# A nanobody against the aromatic face of a cold shock domain

A phenylalanine lies exposed on the β-sheet of this bacterial cold shock domain-containing protein, beside two more phenylalanines and a histidine, with lysines and arginines around the rim. Such domains typically use this face to bind single-stranded nucleic acids.

Target: MASTNGTVKRLVSDKGFGFVAAADGNEYFFHQSSCAVPFDQLREGDSVTFETGQGPKGPRAENVRKSGS

Starting nanobody: QVQLVESGGGSVQPGESLRLSCQASGRIDDFEAVAWYRQAPGKQRELVARISSSGSTYYGDSAWGRFTISRDNTRNTVYLQMTSLNVEDTAVYYCNGFTVEGGSYAGLEDYWGRGTQVTVSS

The nanobody's CDR3 lies across target Phe17, Phe19 and Phe29, with CDR1 near Lys57 and Arg60, and CDR2 near Lys15 and His31. Numbering is sequential along each chain and follows no antibody scheme. All structures and effects on binding here are computed, and none is measured.

## 1. A33F/G103L

Binder Ala33 in CDR1 grazes target His31, while Gly103 in CDR3 makes a backbone hydrogen bond with target Phe29. The A33F/G103L variant should bind less tightly than the starting design. The model finds no convincing placement for it. Either larger side chain could crowd the interface, and both are dropped.

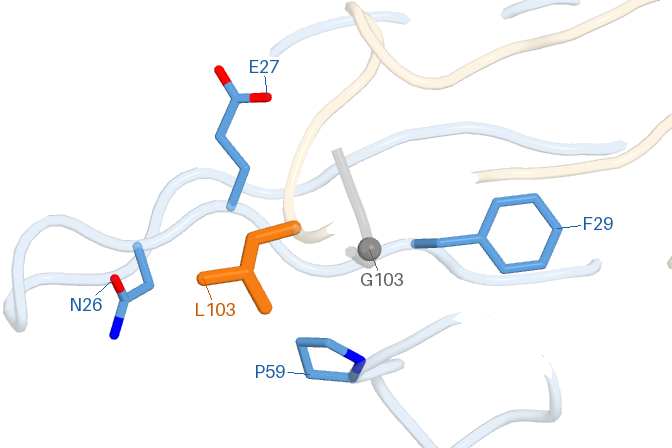
G103L near target Glu27, Phe29 and Pro59, with the old side chain gray, the new one orange and target residues blue. The close-ups each come from a single predicted structure, whose polar contacts are dashed; a bond that most other predictions lack is treated as absent in the text.

## 2. R50Q/T99S

Binder Arg50 in CDR2 rests against target Lys15 and hydrogen bonds to its backbone; Thr99 in CDR3 leans on target Lys57. With R50Q/T99S, the binder is predicted to end up binding better, and both mutations are kept.

Gln50 retains the backbone bond and adds hydrogen bonds to target His31 and Gln32, while Ser99 only brushes Lys57. Binder Tyr58 now engages target His31 and Ser33. A neutral amide may suit the neighborhood of Lys15 better than another positive charge, though the two mutations are not separated.

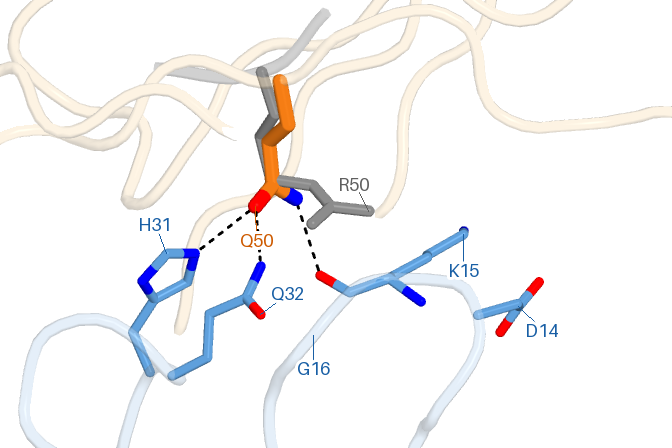
R50Q beside target Lys15, His31 and Gln32.

## 3. S56A/D110E

Binder Ser56 in CDR2 just reaches target Ser33, and Asp110 in CDR3 forms a salt bridge with target Lys15. Judged against the best design so far, S56A/D110E confers essentially no change in predicted binding. Ala56 stays peripheral, and Glu110 keeps the bridge while lying against the lysine, so either acid seems to serve. Neither mutation is retained.

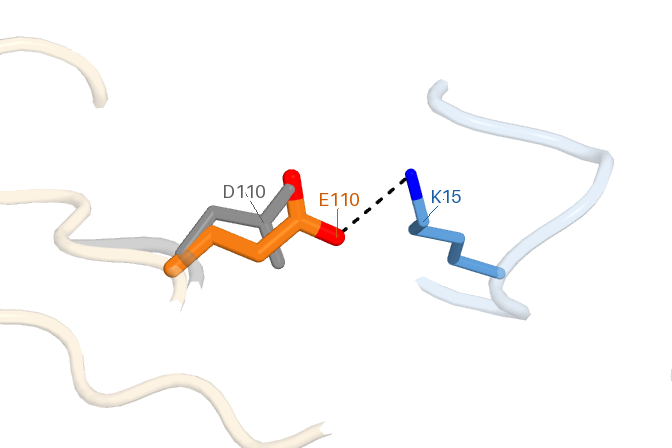
D110E beside target Lys15.

## 4. Y58L/G102V

Binder Tyr58 in CDR2 covers target His31, Gln32 and Ser33, hydrogen bonding to the Ser33 backbone. Gly102 in CDR3 pairs its backbone with that of target Lys57. With Y58L/G102V, predicted binding suffers badly, and the pair is discarded.

Val102 keeps the backbone bond, but Leu58 hardly reaches Gln32, and binder Gln50 loses its bond to that residue. Losing the tyrosine's ring and hydroxyl is a plausible cause, although valine could also strain CDR3.

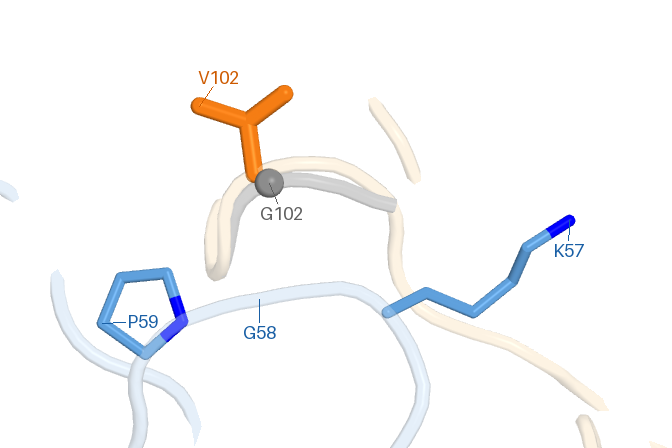
G102V beside target Lys57, Gly58 and Pro59.

## 5. V100P

Binder Val100 in CDR3 sits against target Phe19 and Phe29. The V100P variant is predicted to be a much worse binder than the best design so far, and valine stays. No reliable pose emerges. Proline is also nonpolar, but it restricts the backbone and lacks an amide hydrogen, which may disturb the loop's fit over the rings.

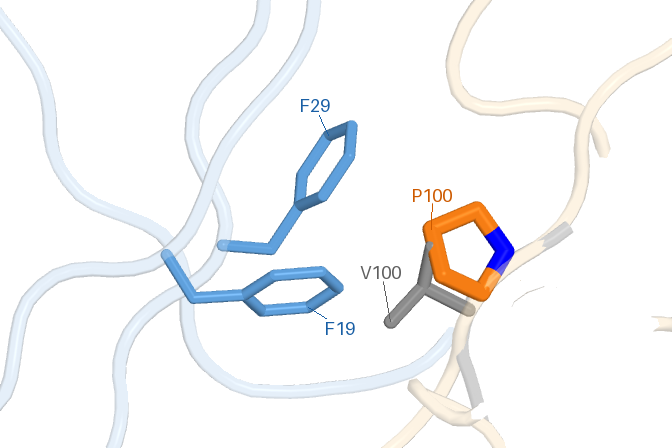
V100P beside target Phe19 and Phe29.

## 6. E32H

Binder Glu32 in CDR1 contacts target Phe29 and Pro56 and forms a salt bridge with Arg60. The E32H variant should bind far less tightly than the best design so far, so it is set aside. His32 touches Phe29 and Lys57, but the bridge is gone, as is binder Asp30's contact with Lys57. This basic edge of the site probably needs the negative charge.

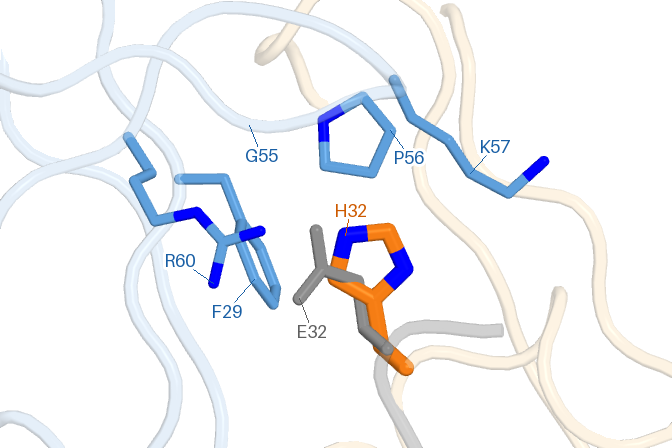
E32H among target Phe29, Pro56, Lys57 and Arg60.

## 7. D30E/S104Y

Binder Asp30 in CDR1 lies against target Lys57, and Ser104 in CDR3 against target Glu27. As for D30E/S104Y, the binder is expected to bind about as well as before. Both replacements keep the same partners, suggesting that these positions have room for extra bulk but gain little from these particular side chains. Neither is carried forward.

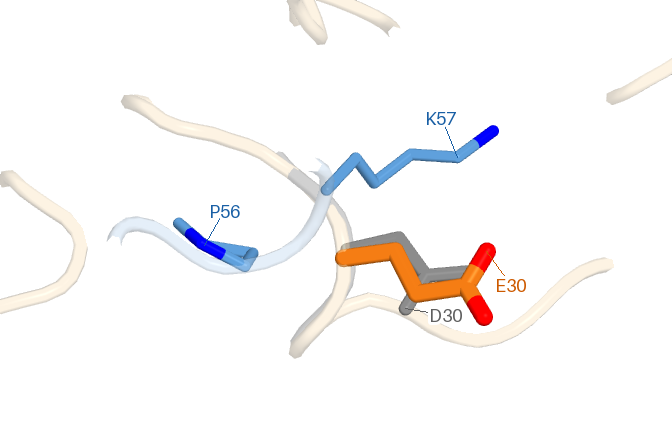
D30E beside target Pro56 and Lys57.

## 8. D30Y/E109H

Binder Asp30 again starts against target Lys57, while Glu109 in CDR3 has no persistent target contact. Judged against the best design so far, D30Y/E109H confers improved predicted binding, and both mutations are adopted.

Tyr30 lies against Lys57 and hydrogen bonds to it through its own backbone; His109 finds no steady partner. Lys57 trades its salt bridge with binder Glu101 for one with Glu32, and binder Val100 gains a backbone hydrogen bond to target Arg60. This rearrangement may explain the gain, but neither mutation can be credited alone.

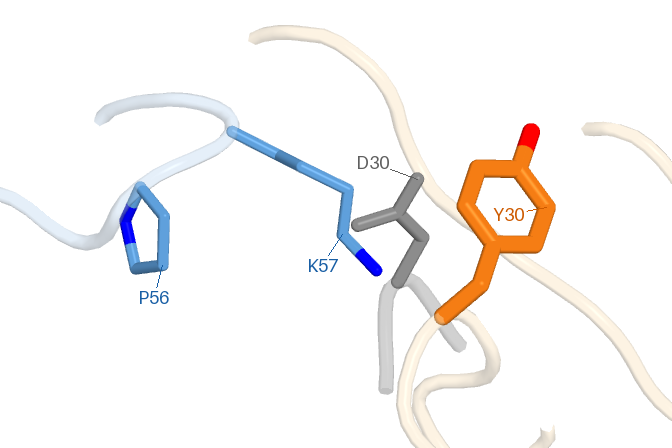
D30Y beside target Pro56 and Lys57.

## 9. Q50Y/G103Y

Binder Gln50 hydrogen bonds to target His31, Gln32 and the Lys15 backbone, and Gly103 now pairs with the backbone of target Tyr28 and Phe29. With Q50Y/G103Y, predicted binding falls steeply, and both are rejected. The complex cannot be modelled with confidence. Tyrosine cannot reproduce the amide's bonding pattern at 50, and probably finds little room at 103.

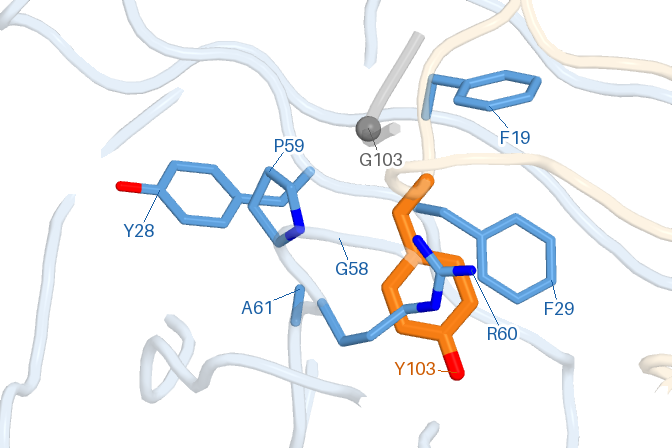
G103Y, overlaid on the earlier design's pose, near target Phe19, Tyr28, Phe29 and Arg60.

## 10. V100Y/G103A

Binder Val100 contacts target Phe19, Phe29 and Arg60, while Gly103 holds the backbone of Tyr28 and Phe29. The V100Y/G103A variant is predicted to be a far poorer binder than the best design so far and is not kept. Its placement is uncertain. Tyrosine may overfill the valine's space, or even a methyl at 103 may be too much.

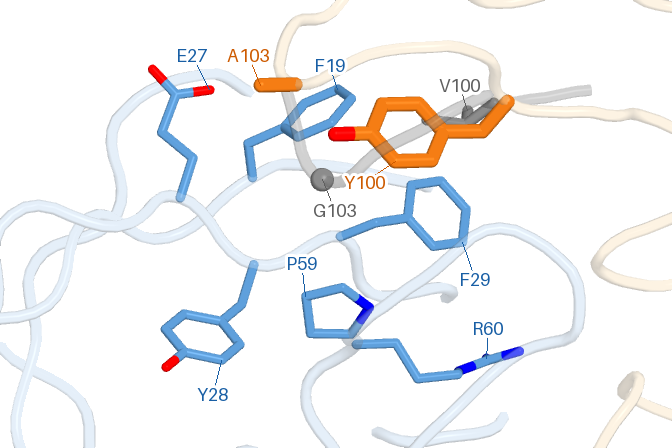
V100Y/G103A near target Phe19, Tyr28, Phe29 and Arg60.

## 11. S56M/L108I

Binder Ser56 makes glancing contact with target Ser33, and Leu108 in CDR3 rests on target Phe17. The S56M/L108I variant should bind less tightly than the best design so far, and is dropped.

Met56 settles against Ser33, and Ile108 reaches both Phe17 and Phe19. However, binder Gly103 loses its backbone bond to Phe29, and Ser104 leaves target Glu27. The new side-chain contacts seem to come at the expense of CDR3's seating, though either mutation could be responsible.

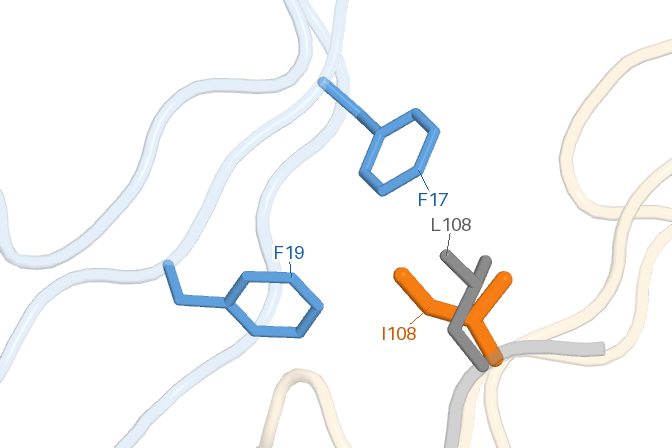
L108I beside target Phe17 and Phe19.

## 12. G103E/S104T

Binder Gly103 runs along the backbone of target Tyr28 and Phe29, with Ser104 against Glu27. As for G103E/S104T, the binder is predicted to end up binding much worse, and neither mutation stays. There is no trustworthy pose. Glutamate would bring bulk and negative charge near target Glu27, and the branched threonine could add strain.

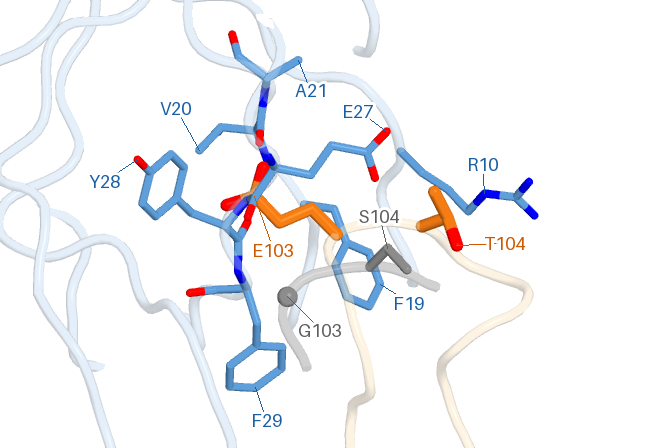
G103E/S104T, overlaid on the earlier design's pose, near target Phe19, Glu27, Tyr28 and Phe29.

## 13. V100D/D110W

Binder Val100 rests on target Phe19 and Phe29, and Asp110 pairs with target Lys15. Judged against the best design so far, V100D/D110W confers sharply diminished predicted binding and is discarded. The model cannot settle on a complex. Placing a carboxylate against aromatic rings and removing the lysine's charge partner could each be costly.

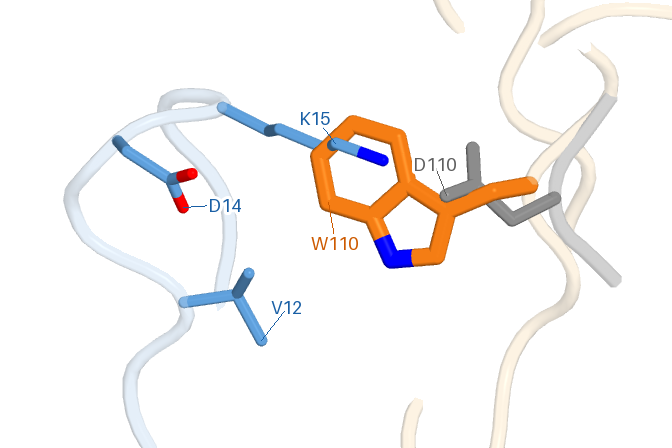
D110W, overlaid on the earlier design's pose, near target Val12, Asp14 and Lys15.

## 14. V100P/S104T

Binder Val100 sits on the same two target phenylalanines, and Ser104 touches target Glu27. With V100P/S104T, predicted binding suffers severely, so both original residues remain. No dependable pose is found. V100P alone behaves this way in design 5, so threonine offers no apparent rescue, and its own effect is unknown.

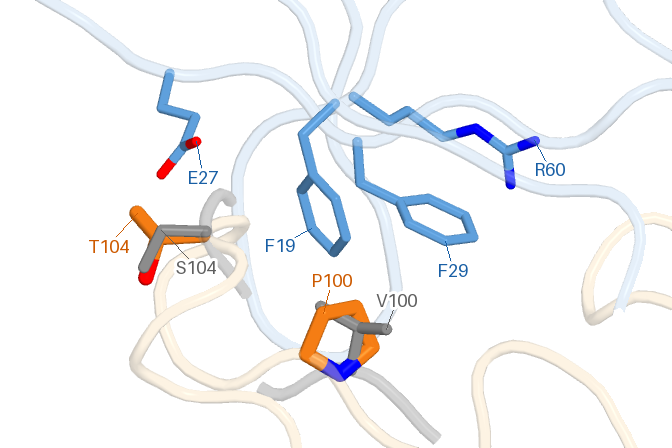
V100P/S104T near target Phe19, Glu27, Phe29 and Arg60.

## 15. G103H/S104H

Binder Gly103 and Ser104 follow the target strand from Glu27 to Phe29. The G103H/S104H variant is expected to be a much weaker binder than the best design so far, and is left behind. Its position on the target is unresolved. Since 104 accepts tyrosine in design 7, suspicion falls mainly on the loss of glycine at 103.

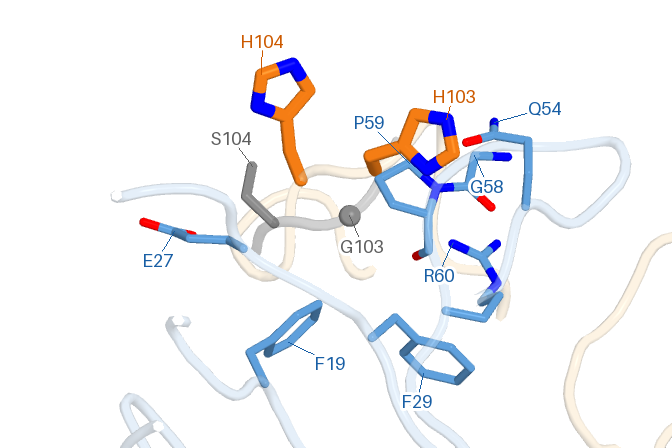
G103H/S104H, overlaid on the earlier design's pose, near target Phe19, Glu27, Phe29 and Arg60.

## 16. F98M

Binder Phe98 in CDR3 nestles against target Phe17 and Phe29. The F98M variant should bind far less tightly than the best design so far, and phenylalanine is retained. The model yields no convincing complex. Methionine is hydrophobic too, so the flat, rigid ring probably supplies a fit that a flexible chain cannot.

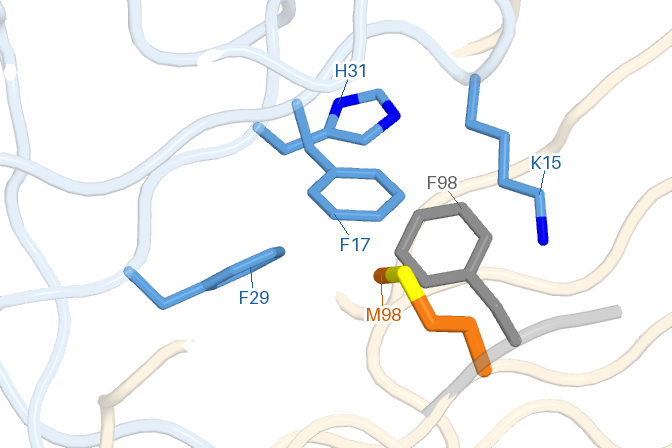
F98M near target Phe17, Phe29 and His31.

## 17. F98H/L108A

Binder Phe98 and Leu108 both contact target Phe17, with Phe98 also reaching Phe29. As for F98H/L108A, the binder is predicted to bind much worse, and the pair is rejected. Again no pose is reliable. Histidine is smaller and more polar than phenylalanine, and alanine is shorter than leucine, so both probably strip hydrophobic cover from Phe17.

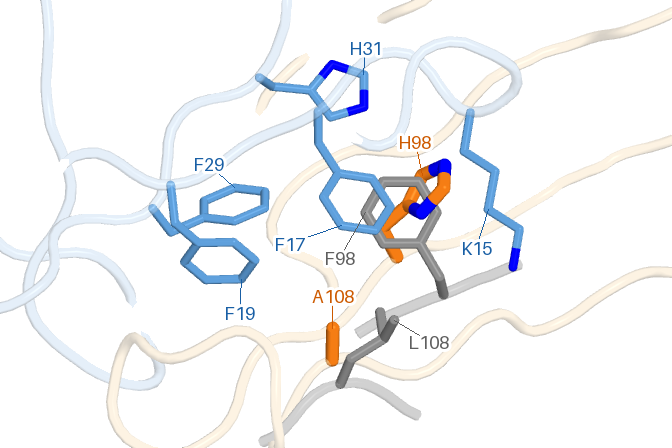
F98H/L108A near target Phe17, Phe19 and Phe29.

## 18. L108W

Binder Leu108 has target Phe17 as its partner. Judged against the best design so far, L108W confers improved predicted binding and is kept.

Trp108 holds on to Phe17 and extends to target Val12 and Lys15. Binder Asn96 gains a hydrogen bond to Lys15, while Ser52 loses contact with target His31. The broad indole likely covers nonpolar surface beyond leucine's reach.

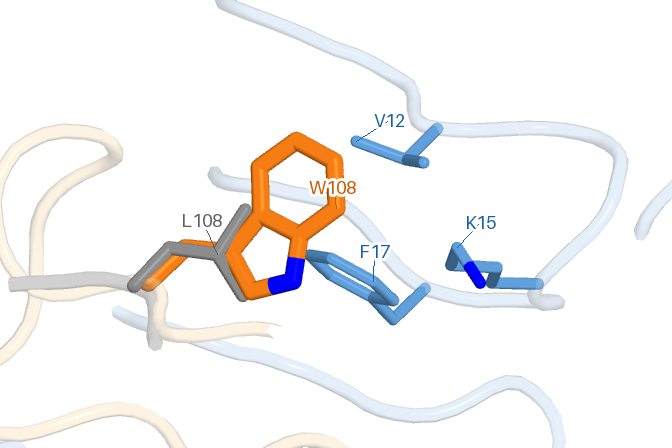
L108W against target Val12, Lys15 and Phe17.

## What this target wants from a binder

The best design overall carries D30Y/R50Q/T99S/L108W/E109H. It is predicted to bind far better than the starting nanobody, with a confidently modelled interface.

Final nanobody: QVQLVESGGGSVQPGESLRLSCQASGRIDYFEAVAWYRQAPGKQRELVAQISSSGSTYYGDSAWGRFTISRDNTRNTVYLQMTSLNVEDTAVYYCNGFSVEGGSYAGWHDYWGRGTQVTVSS

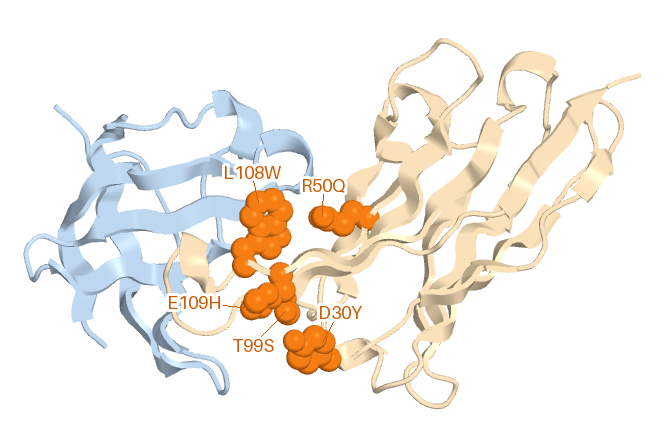
The final complex, with the target pale blue, the binder pale orange and side chains that differ from the start as orange spheres.

The predictions favor shaped hydrophobic cover over the target's three phenylalanines: phenylalanine at binder position 98, compact valine at 100 and tryptophan at 108. They also favor glycine at 103, where CDR3 pairs with the target backbone. Every variant replacing it fares worse in the model, although each carries a second mutation.

Around the rim, the predictions favor glutamate at binder position 32 for target Lys57 and Arg60, and either acid at 110 for Lys15. Gln50 and Tyr58 supply hydrogen bonds and packing around target His31 to Ser33, and Tyr30 fits beside Lys57, though none of these three is tested alone.

The changes to avoid, by these predictions, are proline at 100, replacing the ring at 98 and removing the charge at 32. Side chains at 103 are best avoided too, as are added contacts that pull CDR3 off the target's backbone.